Side-chain preferences of a nanobody against a LapB rubredoxin domain-containing protein

A tryptophan, the only one in the target sequence, stands among the leucines and valines of a largely helical, nonpolar site. The target is a LapB rubredoxin metal binding domain-containing protein from Candidatus Tectomicrobia, possibly a single domain of it, and the binder is a nanobody. All structures and binding effects described here come from computation, and none has been measured.

Target sequence: MADENLTSPSPLRCPTCGAADQTGDTCRRCRSDLRLLQRLEADRAAELRVLARALVAGQWPEALLAAQYIHTLRQDDMSFRILGVCQLLSGQIETASATYQQHRTEIPPLS

Starting nanobody: QVQLVESGGGLVQAGGSLRLSCAASGSVRNIISMGWYRQAPGKQRELVAAITILGIIVYADSVKGRFTISRDNAKNTVYLQMNSLKPGDTAVYYCNLKIYRGRSPPDYWGQGTQVTVSS

Numbering runs sequentially along each chain and follows no antibody scheme. The target's tryptophan, Trp60, initially meets nanobody Ile32 in CDR1 and Lys98 and Pro105 in CDR3. CDR2 covers the target helix bearing Ala52 and Leu55, and reaches Arg81, Ile82 and Val85 on another helix. Each step makes one or more swaps in the baseline, the best design up to that point.

Step 1. G55R, in CDR2, leaves predicted binding essentially unchanged. The glycine only grazes target Asn5 and Leu6, and the arginine does no more than brush Glu4. Despite their opposite charges, the two apparently form no useful pair. Neighbouring nanobody residues Ile53 and Leu54 pick up target Leu55 and Met78, respectively, but the starting design remains the baseline.

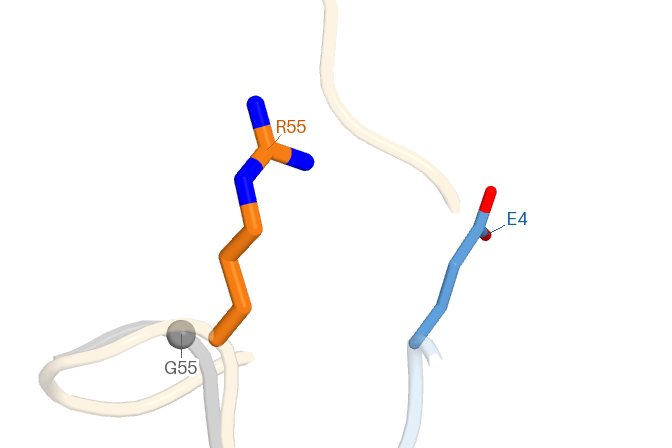
G55R near target Glu4, with the old side chain gray, the new one orange and target residues blue. Dashes in these pictures mark polar contacts in a single prediction; some don't hold up in repeat predictions, and the text doesn't count them.

Step 2. With T52V and I56L together in CDR2, predicted affinity rises. Val52 keeps the threonine's contact with target Ala52, though not Leu55, and Leu56 adds target Leu48 to the isoleucine's partners, Leu6 and Ala52. Elsewhere, nanobody Ile53 gains target Leu55 and Tyr100 gains Leu88. Replacing a hydroxyl with a methyl plausibly suits this nonpolar surface, but neither swap can be credited alone. Both enter the baseline.

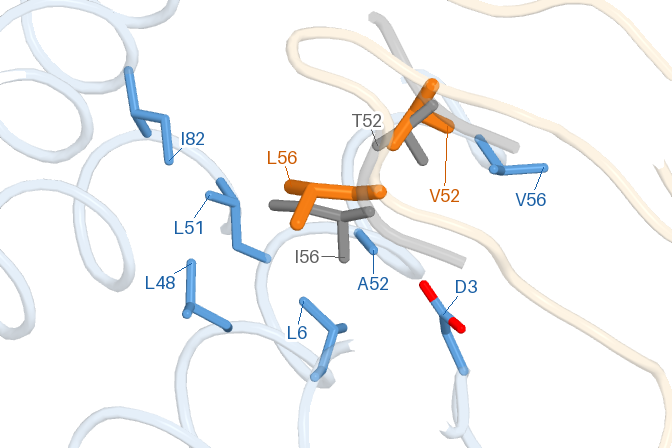
T52V and I56L with target Leu6, Leu48, Leu51 and Ala52.

Step 3. L54F, in CDR2, is predicted to boost binding. The phenylalanine retains the leucine's contacts with target Met78, Arg81 and Ile82 and extends to Val85, which nanobody Ile53 gives up. Nanobody Leu56 also reaches target Leu51. A broad, flat ring probably covers this patch more fully than a leucine does, and it is carried forward.

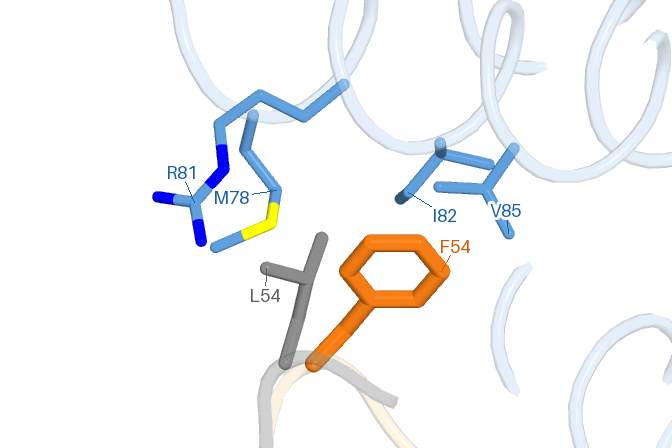
L54F beside target Met78, Arg81, Ile82 and Val85.

Step 4. When I32F in CDR1 is combined with L56V and I57H in CDR2, predicted affinity falls sharply. In the baseline, Ile32 lies against target Trp60 and Leu89, Leu56 against Leu6, Leu48, Leu51 and Ala52, and Ile57 only skims the target's N-terminal segment. The variant has no reliably modelled complex, so its contacts cannot identify a cause. All three swaps are dropped.

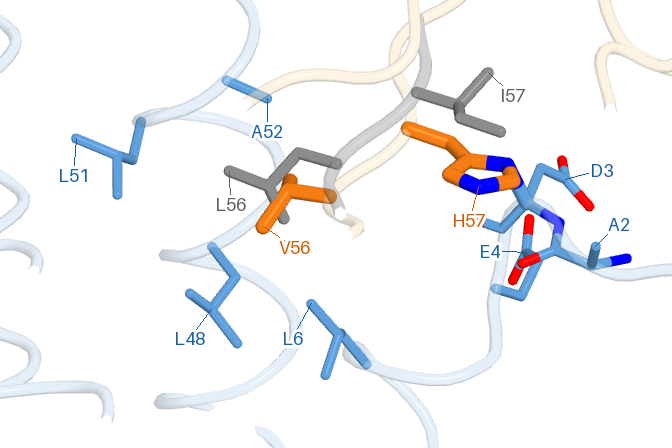
L56V and I57H with target Asp3, Glu4, Leu6, Leu48 and Ala52.

Step 5. S33A, in CDR1, makes no appreciable difference to predicted affinity. The serine hardly reaches target Val56, whereas the alanine rests on it, and nanobody Lys98 gains contact with target Val56 and Gly58. A methyl group suits a valine neighbour but may bury too little surface to matter. The baseline keeps its serine.

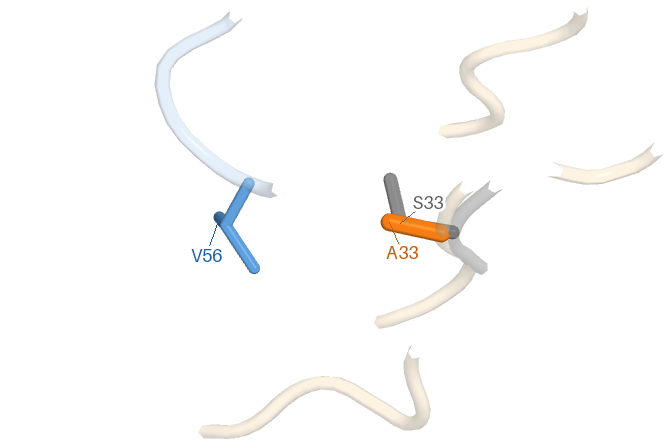
S33A next to target Val56.

Step 6. Predicted binding is improved by I53F in CDR2. The isoleucine rests on target Leu55 alone, while the phenylalanine spans from Leu55 to Ile82 and Val85. Nanobody Phe54 trades target Arg81 and Val85 for Leu48, Leu56 loses target Leu51, and framework Tyr37 gains a hydrogen bond to the backbone of target Val56. The benefit likely comes from a larger nonpolar side chain bridging the two helices. Phe53 joins the baseline.

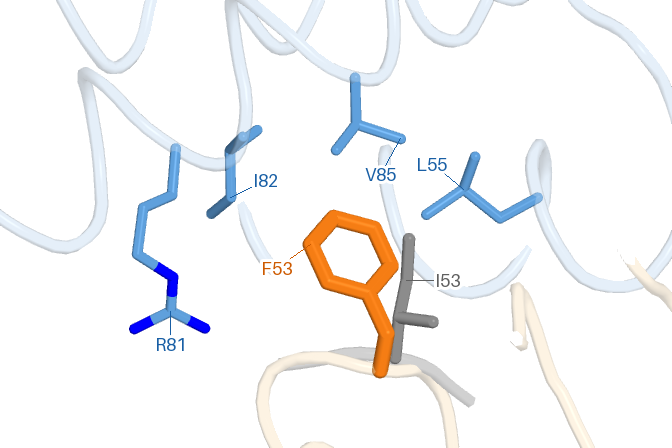
I53F among target Leu55, Arg81, Ile82 and Val85.

Step 7. The CDR2 swaps V52F, F54Y and Y59M are predicted to diminish binding severely. Beforehand, Val52 sits on target Ala52 and Leu55, Phe54 lies among Leu48, Leu51, Ala52, Met78 and Ile82, and Tyr59 has no consistent partner. No trustworthy pose emerges afterwards. Crowding at position 52 or a hydroxyl in nonpolar surroundings at 54 could be responsible, but this is conjecture. The baseline stands.

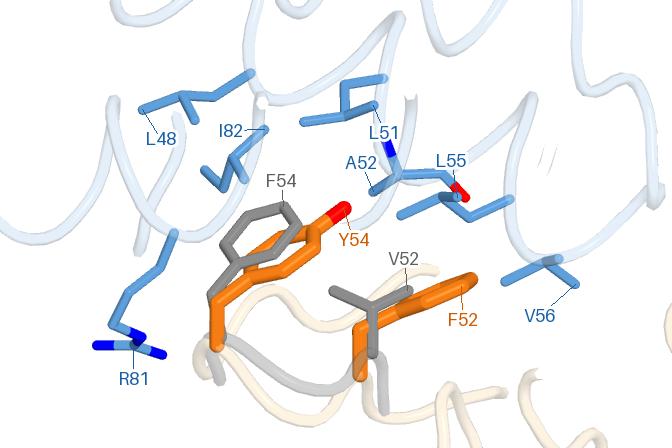
V52F and F54Y laid onto the baseline pose, with target Leu48, Leu51, Ala52, Leu55 and Ile82.

Step 8. After L56F in CDR2, predicted affinity is about the same. The ring keeps the leucine's contacts with target Leu6 and Leu48 and exchanges Ala52 for Arg49. It seems to relocate the packing without improving it, so an aromatic group is no automatic gain in this loop. Leu56 stays.

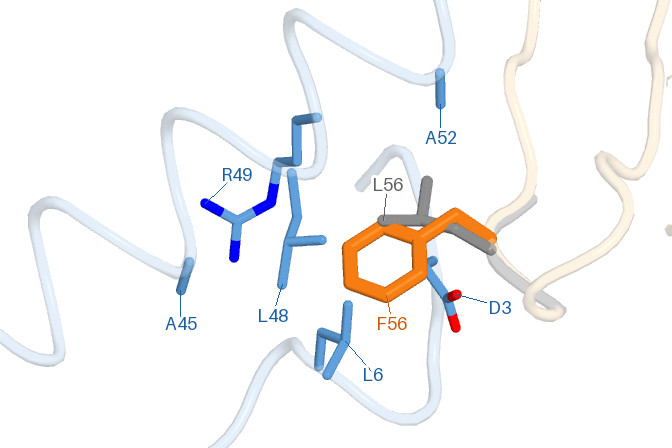
L56F with target Leu6, Leu48, Arg49 and Ala52.

Step 9. Y59I, in CDR2, is expected neither to help nor to hurt. The tyrosine has no lasting contact with the target, while the isoleucine's backbone forms a hydrogen bond with that of target Met1. Such a bond to a probably mobile chain end may be worth little, and the swap is not kept.

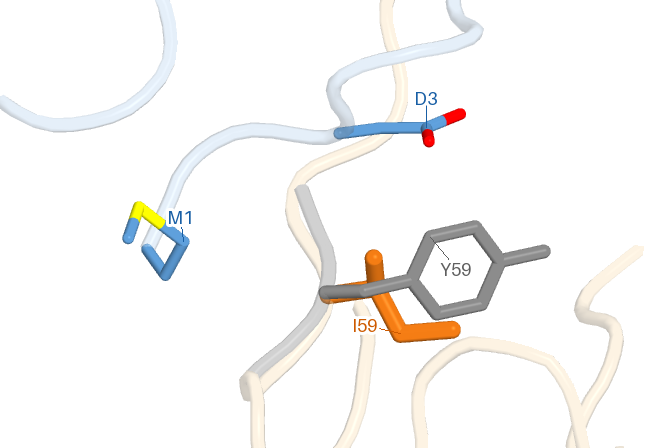
Y59I near target Met1 and Asp3.

Step 10. Pairing V52I in CDR2 with K98M in CDR3 makes predicted affinity much lower. Ile52 holds target Ala52 but loses the valine's contact with Leu55, and nanobody Ala50 comes away from target Val56. Lys98 donates a hydrogen bond to the backbone of target Val56, which the methionine side chain cannot do; it only skims Leu55, Val56 and Trp60. The extra bulk at 52, the change at 98 or both may be responsible, and neither is retained.

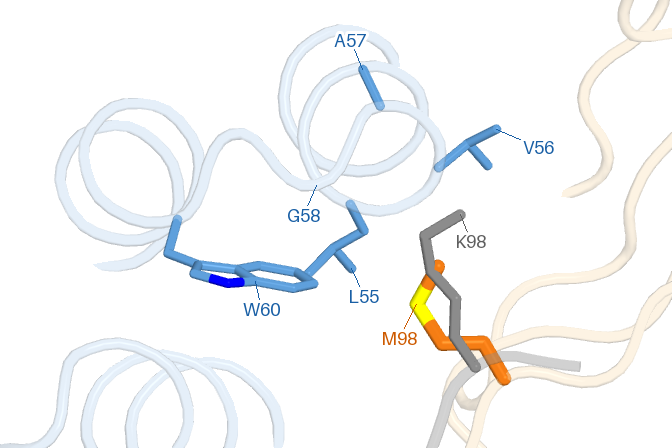
K98M with target Leu55, Val56, Gly58 and Trp60.

Step 11. S33V in CDR1, Y59L in CDR2 and P106Q in CDR3 are together expected to help binding. Where the serine just grazes target Val56, Val33 settles against both Leu55 and Val56. Position 59 has no regular partner before or after, and Gln106 gives up the proline's contact with target Trp60. Nanobody Arg103 gains target Ile93, while Ile32 loses Leu55. The valine's added nonpolar surface is a plausible explanation, though it is not tested alone. All three swaps pass into the baseline.

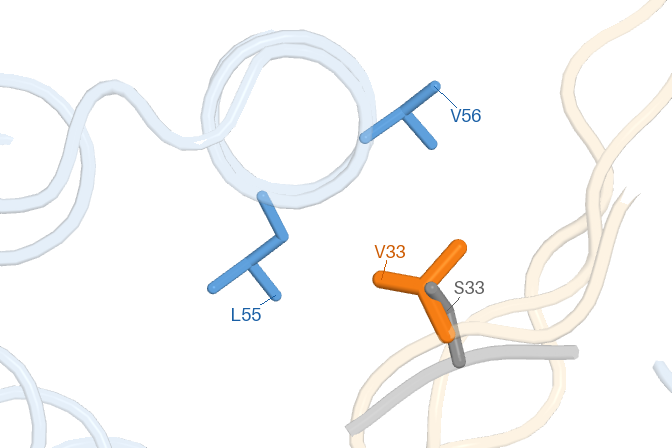
S33V against target Leu55 and Val56.

Step 12. Predicted binding is reduced by G55N in CDR2. The glycine lightly touches target Ala2 and Asp3, and the asparagine finds no stable partner. Nanobody Phe54 slips from target Leu48 and Leu51 toward Arg81, and Leu56 also loses Leu48. The cost thus seems to come from displaced neighbours. Since arginine was tolerated here in an earlier baseline, glycine need not be a strict requirement, but it stays.

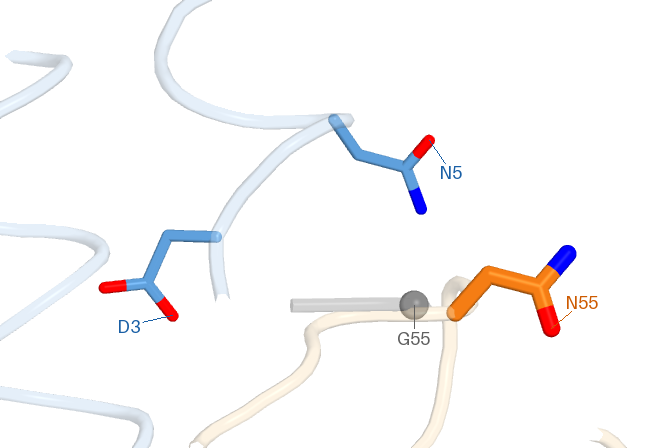
G55N near target Asp3 and Asn5.

Step 13. F54W, in CDR2, leaves predicted affinity roughly level. The indole adds target Ala52, Leu55 and Met78 to the phenylalanine's Leu48, Leu51 and Ile82, and nanobody Ile32 regains target Leu55. However, nanobody Val52 loses that same leucine and Val58 loses target Val56. These gains and losses may cancel, and the baseline keeps Phe54.

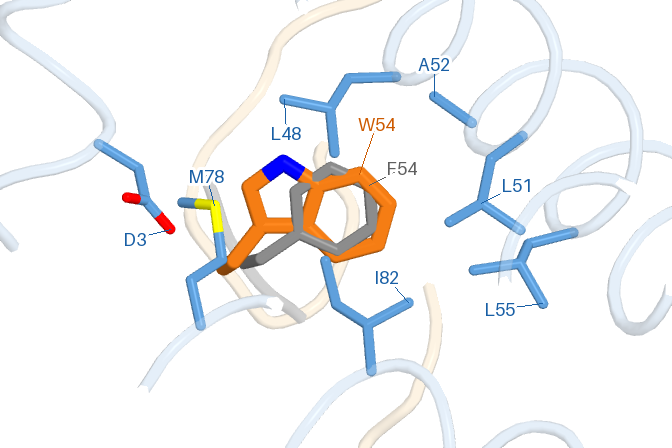
F54W among target Leu48, Leu51, Ala52, Leu55, Met78 and Ile82.

Step 14. With K98Q in CDR3, predicted binding is practically unchanged. Glutamine preserves the lysine's packing on target Trp60 but lacks its hydrogen bond to the Val56 backbone. Neither that bond nor the positive charge appears essential, which suggests that losing them does not by itself explain step 10. Lys98 remains.

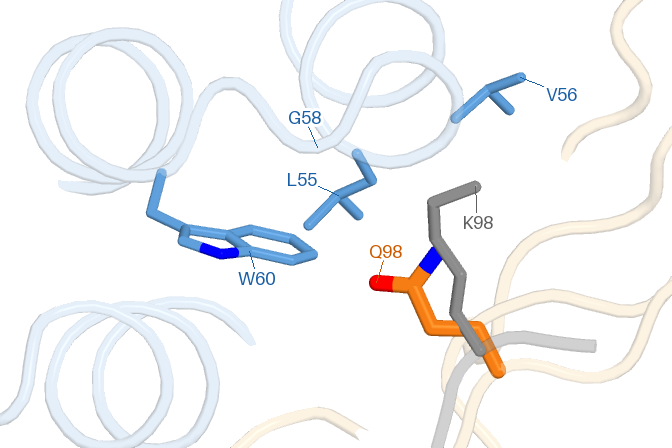
K98Q with target Leu55, Val56, Gly58 and Trp60.

Step 15. For V33Q in CDR1 with V52I and L56R in CDR2, predicted affinity falls steeply. The original side chains all contribute nonpolar packing: Val33 on target Leu55 and Val56, Val52 on Ala52 and Leu55, and Leu56 on Leu48, Arg49 and Ala52. The variant cannot be placed with confidence. A polar amide at 33 or a positive charge near target Arg49 could be unfavourable, and V52I recurs from step 10, but the effects cannot be separated. The set is discarded.

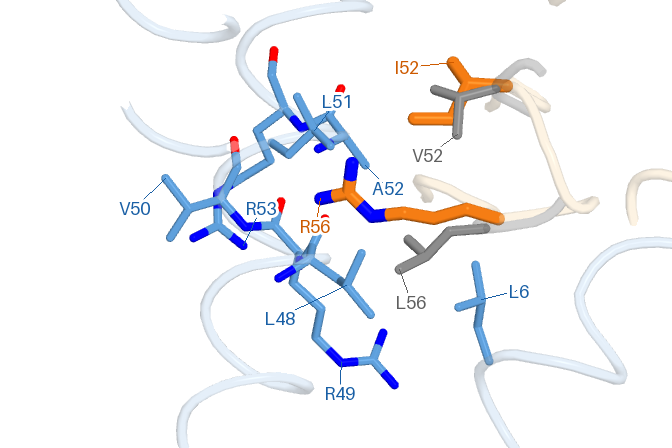
V52I and L56R laid onto the baseline pose, with target Leu48, Arg49, Ala52 and Arg53.

Step 16. L56N, in CDR2, has little effect on predicted affinity. The leucine's packing on target Leu48, Arg49 and Ala52 dwindles to glancing contact, and nanobody Lys98 loses its hydrogen bond to target Val56. The contacts do not explain why this costs so little. Taken with step 8, the result suggests a permissive position, and Leu56 is retained.

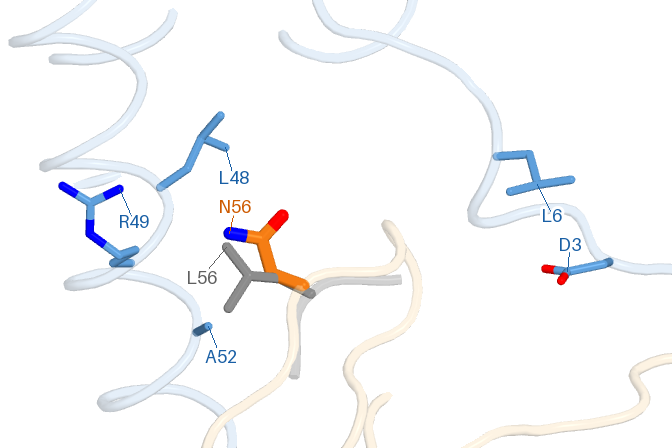
L56N beside target Leu48, Arg49 and Ala52.

Step 17. K98F, in CDR3, is expected to hurt binding. The ring keeps the contact with target Trp60 and reaches Leu89, but cannot form the lysine's hydrogen bond to Val56. Meanwhile nanobody Ile32 and Tyr100 both lose target Leu89, and Pro105 loses Trp60. Because glutamine forgoes the same bond without penalty, the likelier cause is a rigid ring crowding out its neighbours. The swap is rejected.

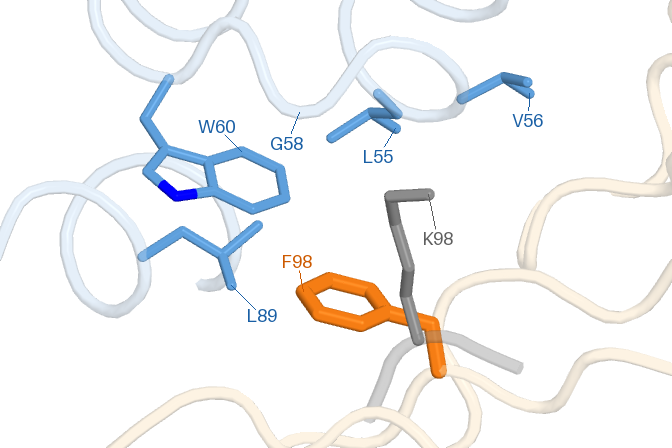
K98F with target Val56, Gly58, Trp60 and Leu89.

Step 18. Predicted affinity hardly moves with I51V in CDR2. Neither the isoleucine nor the valine makes sustained contact with the target, so trimming a carbon here presumably leaves the binding surface intact. The baseline is unaltered.

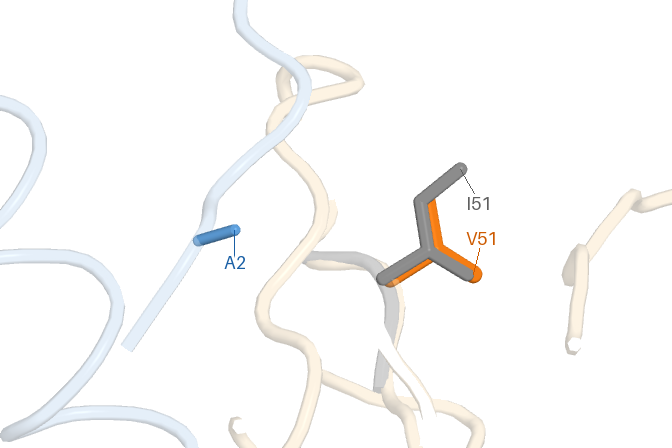
I51V with target Ala2.

Step 19. V52R and G55A in CDR2, with R103S in CDR3, give a far lower predicted affinity. In the baseline, Val52 lies on target Ala52 and Leu55, Gly55 brushes Ala2 and Asp3, and Arg103 rests on Ile93. No dependable complex is modelled for the variant. A long, charged arginine seems ill suited to the valine's nonpolar seat, although the other swaps may contribute. None is adopted.

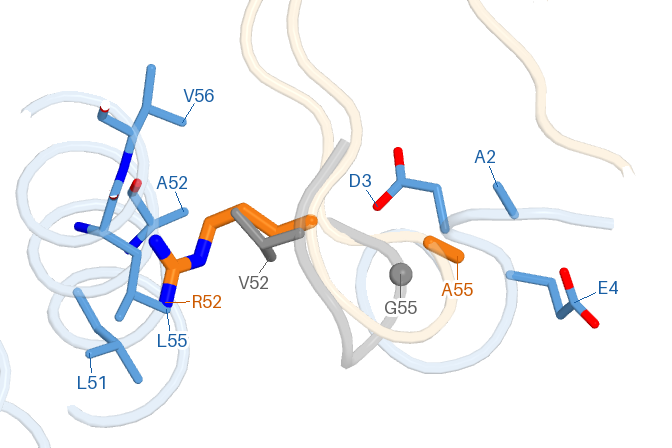
V52R and G55A laid onto the baseline pose, with target Ala2, Asp3, Ala52 and Leu55.

The best design overall is the one from step 11, carrying S33V, T52V, I53F, L54F, I56L, Y59L and P106Q. Its interface is modelled with confidence, and its predicted affinity is much higher than that of the starting nanobody.

Final nanobody: QVQLVESGGGLVQAGGSLRLSCAASGSVRNIIVMGWYRQAPGKQRELVAAIVFFGLIVLADSVKGRFTISRDNAKNTVYLQMNSLKPGDTAVYYCNLKIYRGRSPQDYWGQGTQVTVSS

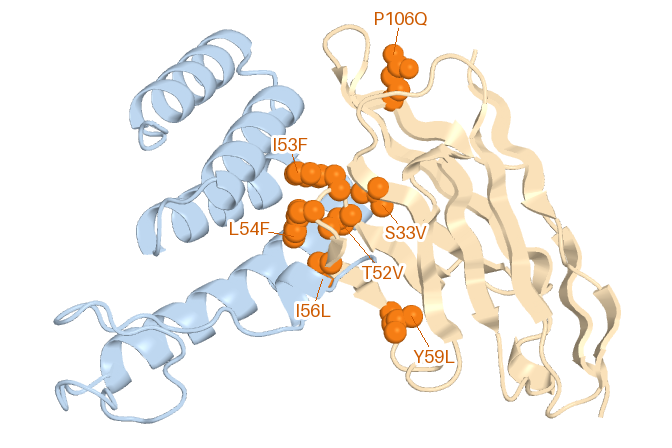
The final complex, with the target pale blue, the nanobody pale orange and side chains that differ from the start as orange spheres.

For this target, the predictions favor nonpolar coverage of the helical surface running from Leu48, Ala52, Leu55 and Val56 across to Ile82 and Val85. The clearest preferences, each shown by a single swap, are for phenylalanine at nanobody positions 53 and 54; tryptophan at 54 is tolerated but adds nothing. Compact valines at nanobody positions 33 and 52 fit against target Leu55 and its neighbours, although both arrive alongside other swaps. Nanobody Leu47, Ala50 and Val58 complete the cover of target Val56.

Around target Trp60, Leu88 and Leu89, the predictions favor preserving the packing of nanobody Ile32, Tyr100 and Pro105, with a flexible, polar-tipped lysine or glutamine at 98. Nanobody position 56 accepts leucine, phenylalanine or asparagine, and the swaps tried alone at 51 and 59 matter little. The swaps to avoid are phenylalanine at 98 and asparagine at 55, which both appear to unseat their neighbours. Anything larger than valine at 52 also warrants caution: every such variant has much lower predicted affinity, though each carries other changes too.